Changes to a nanobody designed against a transcriptional regulator

The target was a transcriptional regulator with this sequence: MEKLTIQEEEVMLYIWSIGDCFVKEIVSKFPDPKPPYTTVASIVNNLKRKGYVAAQRFGNTYQYTPLIKQSEYKRTFMGGVVQNYFANSYKEMVSFFAKEQKISADDLKDIINLIEKGKEK

The starting nanobody, numbered sequentially along its chain, was: QVQLVESGGGLVQPGGSLRLSCAASGFTIYDHKMTWVRQAPGKGPEWIATIANDGNSPYDDSTKGRFTISRDNAKNTLYLQMTSLKPEDTALYYCAKRVRGYPPVDDDYEEYRGPGTQVTVSS

A model of the two together, with the target as the first chain:
């Protein structure tokens, strides 16, 4: 799975929110002032080249459909972060955010309960 | 049980106007992204416009300013108001209920469309 630039990720997040879509639908999701159509179209073409979307021609434009689920992308992205910044340890990542006060004790209890219920191992 | 039935097509002179209707049943049109698409003989589908409950209605440049997408939620009906019609607008026009999300991994992805209504613009 090829890494996305910041701009590509922003556009891909909109695509995951919309589902199958046209570039003008993506542009409409941006806050004002909206980016130029050609800028967004160029980014979507990069996403297609990287295997994130498929294209089907609809006249003078294309319908784009996600090929990679957002959950799959998150898993890959977070795996790289854990490897590079947390010595390949999810425990170290959780500890870091707990020390940063981003995870409460109640949050951790909920996570422990999830693990102990054994829904999916 | 999802059905979409288009009507309002016909033969019209260049410069004329038509209003297409798409009656929906089996689902609530307000809850979904709806599109108008047209297809001329021997050509692929062409996107016209999209309407959703987020207040945005993007249009393809070829019909922008001439065509207006709208809906009546009480009648569960989608509309396409067409003006300044040209011979190039001759096509089968259909509405579609688009499925939000990812391509289906298990092949349960479904797109629903109607049979379409023919619009013919000729002198």
């Amino acid at each position: 799975m090829e890494k996305l630039t910041i701009q590509e990720e922003e556009v891909m997040l909109y695509i995951w929110s919309i589902g199958d879509c046209f570039v003008k639908e993506i542009v409409s999701k941006f806050p004002d002032p909206k980016p130029p159509y050609t800028t967004v179209a160029s980014i979507v073409n990069n996403l297609k080249r990287k295997g994130y979307v498929a294209a089907q021609r609809f006249g003078n434009t294309y319908q784009y459909t996600p090929l990679i689920k957002q959950s799959e992308y998150k898993r890959t992205f977070m795996g790289g972060v854990v490897q590079n910044y947390f010595a390949n340890s999810y425990k170290e990542m959780v500890s870091f955010f707990a020390k940063e006060q981003k995870i409460s004790a109640d949050d951790l209890k909920d996570i422990i309960n999830l693990i102990e219920k054994g829904k999916e191992k | 049980q999802v059905q979409l039935v288009e009507s309002g097509g016909g033969l019209v002179q260049p410069g004329g106007s038509l209003r297409l209707s798409c009656a929906a049943s089996g689902f609530t049109i307000y809850d979904h992204k709806m599109t108008w698409v047209r297809q001329a003989p021997g050509k692929g589908p062409e996107w016209i416009a999209t309407i959703a409950n987020d207040g945005n209605s993007p249009y393809d440049d070829s019909t922008k300013g001439r065509f207006t997408i709208s809906r009546d939620n009480a009648k569960n009906t989608l509309y396409l108001q067409m003006t300044s019609l040209k011979p190039e607008d001759t096509a089968l026009y259909y509405c579609a209920k688009r499925v939000r999300g990812y391509p289906p991994v298990d092949d349960d992805y479904e797109e629903y469309r109607g049979p379409g209504t023919q619009v013919t613009v000729s002198s």

All structures and binding outcomes were predicted by computation, and none was checked by experiment.

Computed for T50Y+Y59E+G101L+Y102I, the first step, was far weaker binding to the target. In the starting binder, T50 in CDR2 lay against target E25 and hydrogen-bonded to it, and the Y59 backbone bonded to target K24. In CDR3, G101 grazed target G19, while Y102 rested on target W16, P66, K69 and Q70 and bonded to the Q70 backbone. The variant could not be placed reliably on the target. A bulky tyrosine may have crowded position 50, or the ring at 102 may have been missed, but neither change was isolated. The starting design remained the incumbent.

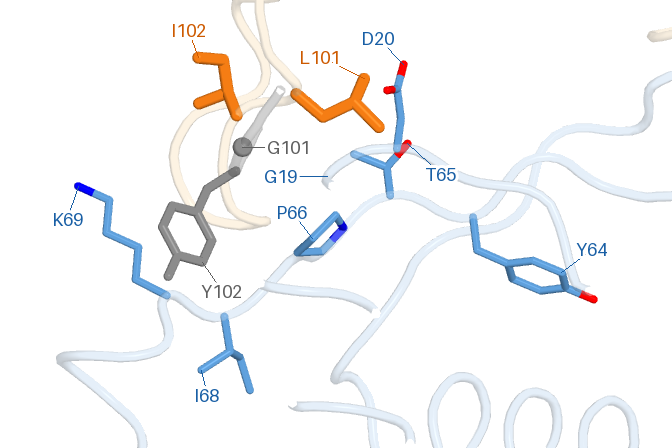
Y102I and G101L laid onto the earlier pose near target G19, P66 and K69, with old side chains gray, new ones orange and target residues blue. Only one of the repeated predictions is pictured each time, with dashes for its possible hydrogen bonds; only those that persist from model to model count as bonds in the text.

The V99G mutant looked like an improvement in the prediction. Neither valine nor glycine at this CDR3 position kept a contact with the target, but the binder's pose shifted. Binder D107 came to rest against target K69, and binder Y102 left target P66. Glycine permits backbone shapes that valine disfavors, so it may have let the loop settle differently. V99G was carried forward.

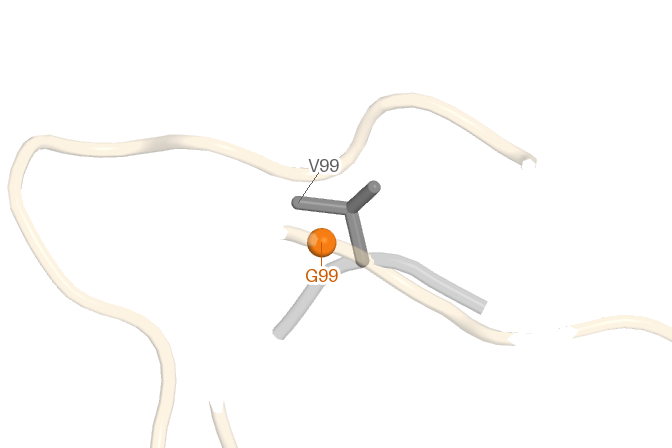
V99G, with no target residue near enough to be drawn.

The binder was next modified through K33D, and its predicted affinity held about steady. K33 in CDR1 had touched target I18 and E25, forming a salt bridge with E25 and a hydrogen bond to the target D20 backbone. Aspartate paired with target K29 instead, and binder D54 lost its own bridge to that lysine. Binder P58 gained contact with target S28 and binder D107 bonded to target S71, while binder W47 left target F58. This target helix offered both charges, which may explain why the reversal amounted to an even trade. The incumbent was retained.

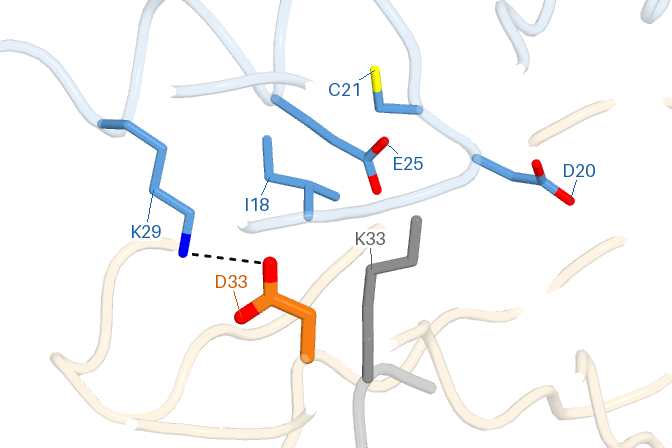
K33D beside target I18, D20, E25 and K29.

For K33N+N56Q+Y59E+R98N, the computation gave much weaker binding. In the incumbent, K33 had bridged to target E25, N56 had touched target S28 and bonded to its backbone, the Y59 backbone had bonded to target K24, and R98 had bonded to target Q63. No dependable pose emerged for the variant. Removing two positive charges and adding a negative one plausibly suited the acidic target D20 and E25 poorly, although no single change could be blamed. The set was discarded.

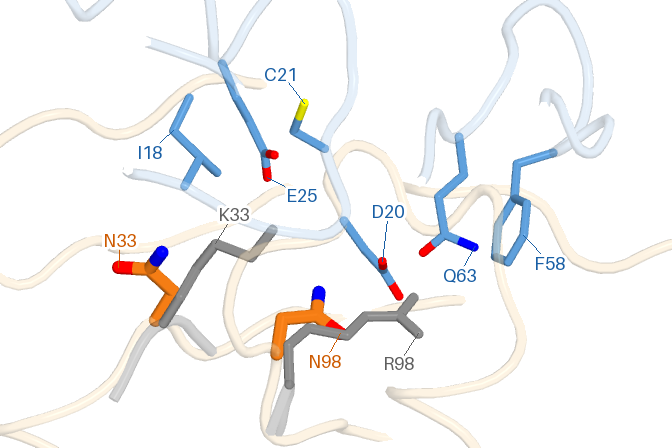
K33N and R98N laid onto the earlier pose near target D20, E25 and Q63.

The A52F+G101Y mutant appeared to be an advance in the model. Binder A52 had made no lasting contact, whereas phenylalanine reached target I18, E25 and K29. Position 101 had no stable contact as glycine or tyrosine. Binder N56 traded packing for a further hydrogen bond to target S28, binder P58 met that serine, and binder D54 lost its salt bridge to target K29. The new ring at 52, able to cover an isoleucine and the hydrocarbon stems of charged side chains, offered a plausible explanation, but the two changes were not separated. Both entered the incumbent.

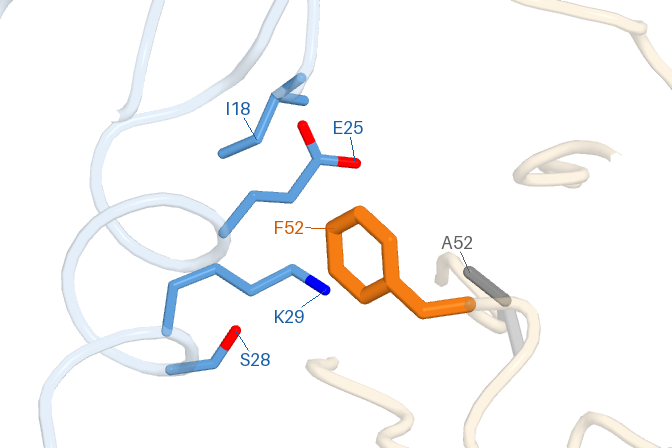
A52F among target I18, E25, S28 and K29.

When the binder was altered through K33D+P58V+D107E+E111T, its predicted affinity rose. D33 only brushed target I18, and binder R98 took over the former roles of K33, bonding to the target D20 backbone and bridging to target E25. V58 kept the contact with target K24 but not the proline's contacts with E25 and S28. E107 still lay on target K69 and bonded to target S71, though no longer to the Q70 backbone. E111 had placed a negative charge near target D20, and threonine replaced that likely repulsion with a hydrogen bond.

Elsewhere, binder W47 gained contact with target E25, binder F52 left target I18, and binder N56 lost its bonds to target S28. A better match to the target's acidic residues may have outweighed these losses, but the credit could not be divided. All four changes were carried forward.

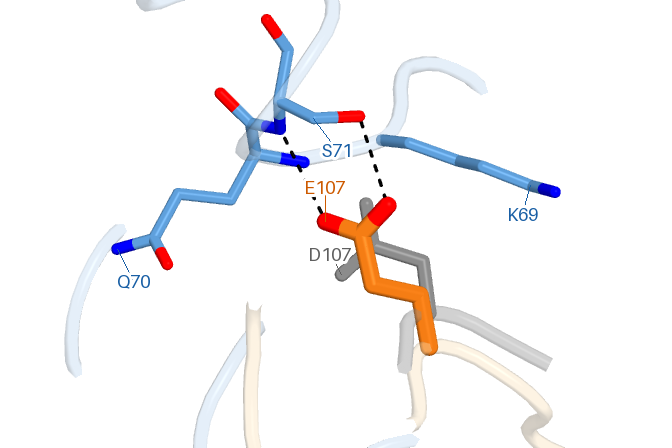
D107E beside target K69, Q70 and S71.

Computed binding for Y59E was essentially unaltered. This binder position hydrogen-bonded to target K24 through its backbone, which glutamate supplied just as tyrosine had, and the new charge formed no salt bridge. This suggested that Y59E alone did not explain the losses in the first and fourth steps, although the surrounding sequence had since changed. The incumbent kept its tyrosine.

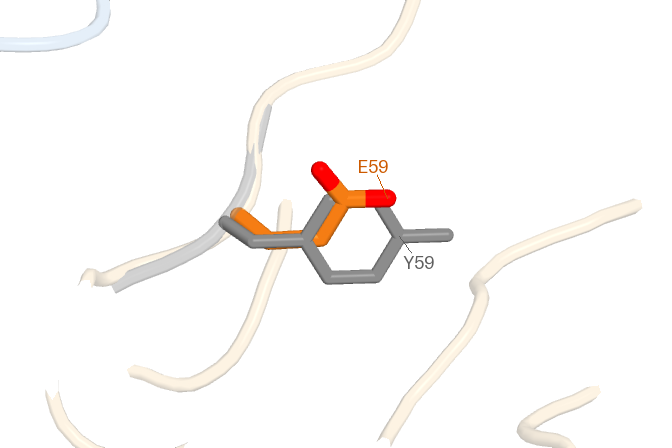
Y59E, with no target residue within drawing distance.

The E107S mutant looked like a wash in the prediction. The short serine gave up the glutamate's contact with target K69 and its hydrogen bonds to target S71, while neighboring binder D106 formed a bond to S71. Either the neighbor compensated or the lost contacts had contributed little. The change was not adopted.

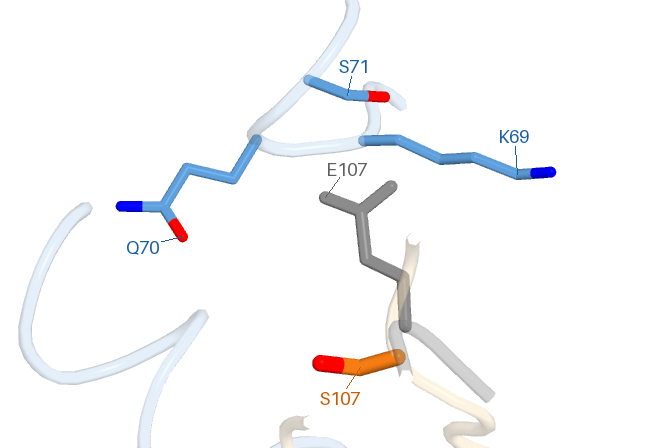
E107S near target K69, Q70 and S71.

Modified through F52W+V58L, the binder held roughly the same expected affinity. Tryptophan kept the contacts with target E25 and K29 and added I18, and leucine extended from target K24 to E25 and S28. Binder Y109 also met target K69. The larger side chains apparently fitted along this helix, but the contacts did not explain why the extra packing brought no gain. The incumbent stood.

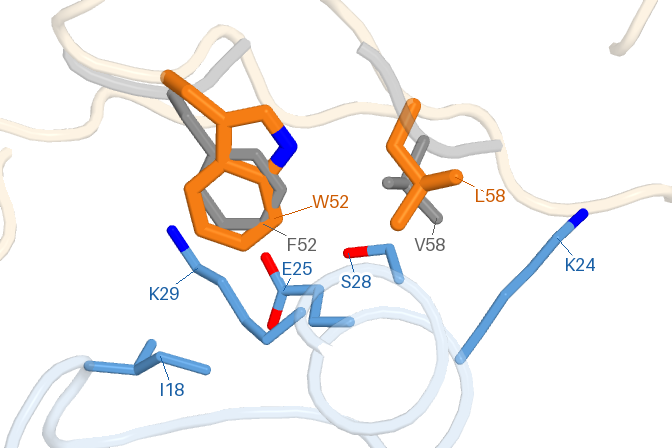
F52W and V58L alongside target I18, K24, E25, S28 and K29.

The computation for Y59Q returned about the same binding as the incumbent. Glutamine preserved the backbone hydrogen bond to target K24. With aromatic, acidic and neutral polar residues behaving alike, the side chain at binder position 59 seemed to matter little. Y59 was retained.

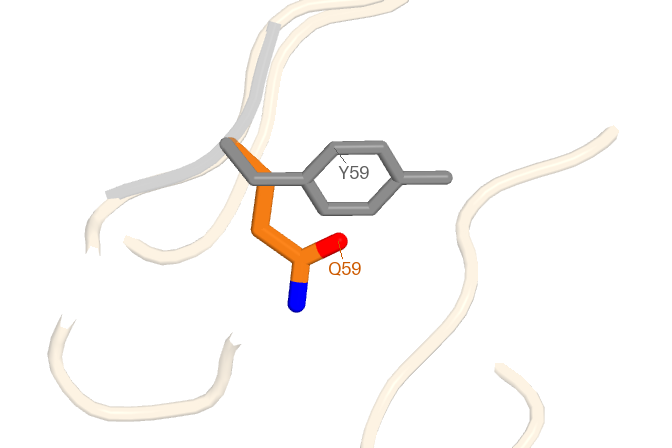
Y59Q, with no target residue close enough to appear.

The D33H+F52W+S57T+Y109R mutant looked like a setback in the model. H33 lost the aspartate's faint touch on target I18, and position 57 had no steady contact before or after. W52 added packing against target I18 and a hydrogen bond to target S28. Binder Y109 had lain across target W16, G19 and P66, but arginine retained only G19. Binder V58 and Y101 gained contacts on the target helix, while binder V37 left target F58, binder E107 lost a bond to target S71, and binder T111 lost its bond to target D20. Since W52 had been tolerated alongside L58, replacing an aromatic ring with a charge on a largely nonpolar patch was a reasonable, unproven suspect. None of the changes was kept.

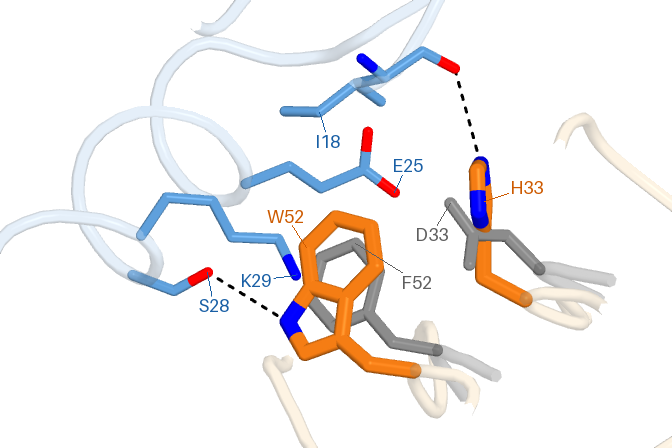
F52W and D33H near target I18, E25, S28 and K29.

With the binder changed through F52Y+Y59W+P103H+T111N, predicted affinity fell sharply. Y52 kept the packing on target E25 and K29 and also touched and bonded to S28. W59 preserved the backbone bond to target K24, and N111 the bond to target D20. H103 lost the proline's marginal contact with target Q70. Binder V58 gained target E25, and binder Y109 came away from target W16. These modest differences did not account well for so large a drop, though removing a rigid proline may have unsettled CDR3. The incumbent was unchanged.

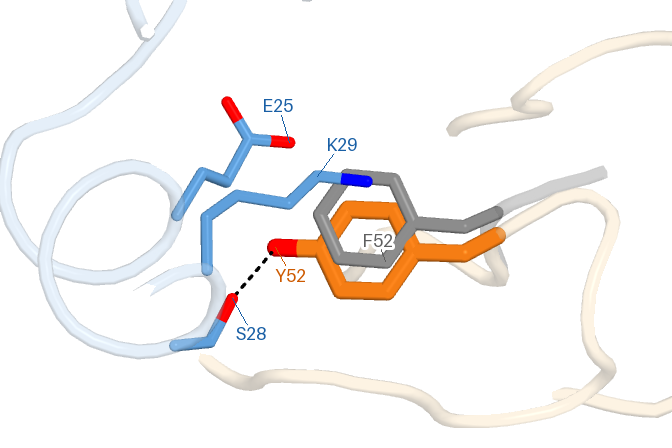
F52Y beside target E25, S28 and K29.

Computed for T50V+V58A+Y101D+E107N was a large loss of binding. Valine still lay against target E25 but lacked the threonine hydroxyl that had bonded to it. Alanine at 58 scarcely reached target K24, D101 lost the tyrosine's light contacts with target W16, S17 and Q70, and N107 only grazed target K69, without bonding to S71. Binder V37 also left target F58, binder Y59 lost its bond to target K24, and binder Y109 left target W16. Such scattered losses suggested a general loosening that could not be traced to one change. The variant was set aside.

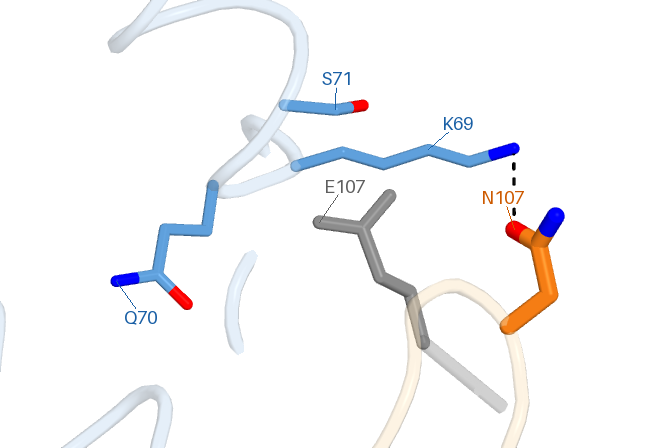
E107N with target K69, Q70 and S71.

The V58Y+E107W mutant appeared to be a move backward in predicted binding. Tyrosine rested on target S28 instead of K24, where valine had sat. Tryptophan lost the glutamate's contacts with target K69 and S71, and binder D106 again bonded to S71. Serine at 107 had produced the same exchange without penalty, so the cost may have come from losing the K24 contact or from accommodating the bulky rings. Neither change was retained.

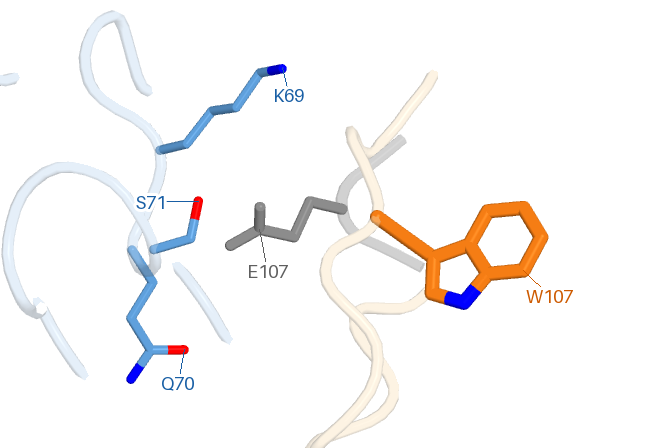
E107W next to target K69, Q70 and S71.

The binder was then modified through T50H+F52W, and its modelled affinity dropped steeply. T50 had packed against and bonded to target E25, with F52 covering target E25 and K29, but the variant yielded no trustworthy pose. Both earlier W52 variants had kept a pose, which pointed toward histidine at 50 or crowding between the two larger residues. The incumbent stayed in place.

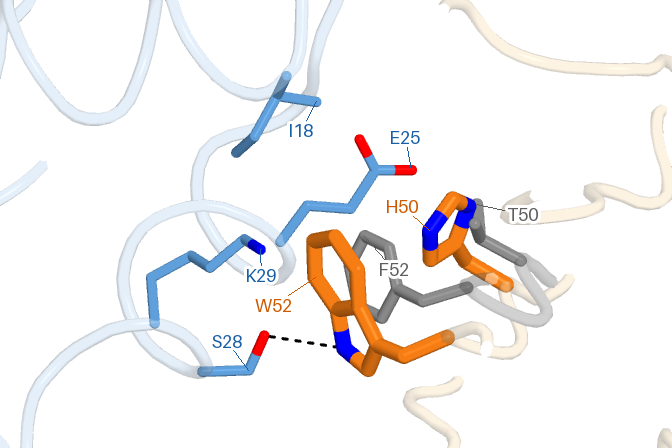
F52W and T50H laid onto the earlier pose near target I18, E25, S28 and K29.

For E107N alone, computed binding was about unchanged. Asparagine lost the packing on target K69 and the bonds to target S71, and this time no replacement contact appeared. The glutamate's contacts therefore seemed dispensable, and the loss in the thirteenth step probably involved the accompanying changes. E107 was kept.

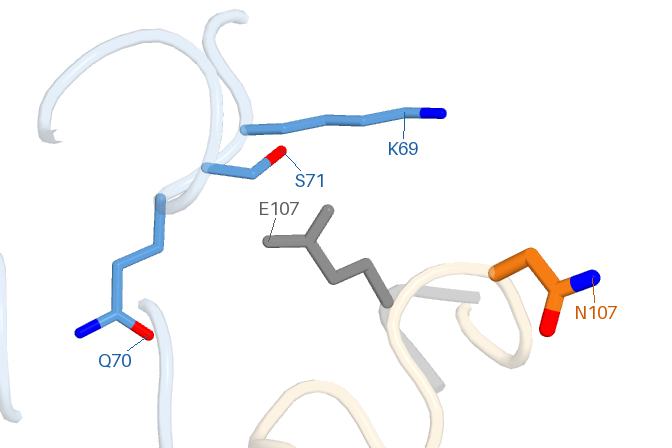
E107N shown against target K69, Q70 and S71.

The best design overall carried K33D+A52F+P58V+V99G+G101Y+D107E+E111T. It was predicted to bind far better than the starting nanobody, and its interface was modelled with confidence.

Its sequence was: QVQLVESGGGLVQPGGSLRLSCAASGFTIYDHDMTWVRQAPGKGPEWIATIFNDGNSVYDDSTKGRFTISRDNAKNTLYLQMTSLKPEDTALYYCAKRGRYYPPVDEDYETYRGPGTQVTVSS

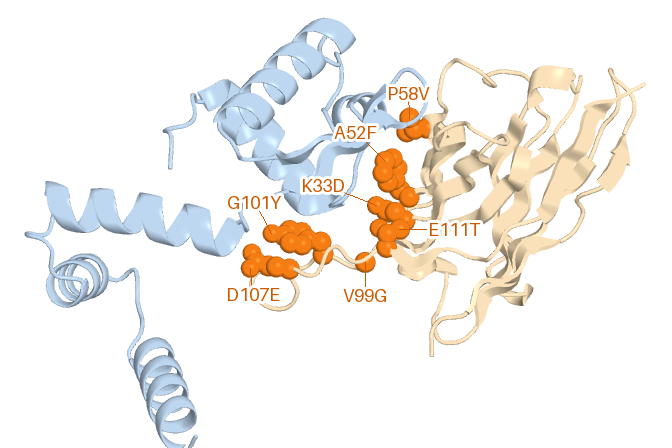
The whole final complex, with the target pale blue, the binder pale orange and the side chains that differ from the start as orange spheres.

Taken together, the predictions favored a binder that engaged target K24, E25 and K29 with CDR2: a small hydroxyl-bearing residue at 50, an aromatic ring at 52, and a medium aliphatic side chain at 58. Binder position 59 contributed through its backbone and accepted varied side chains. In CDR3, the favored design met target D20 and E25 with a positive R98, offered D20 a neutral hydrogen-bonding partner at 111, and laid aromatic Y109 over target W16, G19 and P66. Glycine at 99 was the only change shown to help by itself. The framework, never varied, placed V37, P45 and W47 around target F58, set P45 and E46 against target G59, and paired D61 with target K24.

The predictions disfavored variants that replaced binder T50, put alanine or tyrosine at 58, or removed R98, P103 or Y109, although each of these cautions came from combined changes. Binder position 107 tolerated smaller polar residues, while tryptophan there remained suspect. Enlarging positions 52 and 58 together added contacts without any predicted gain in binding.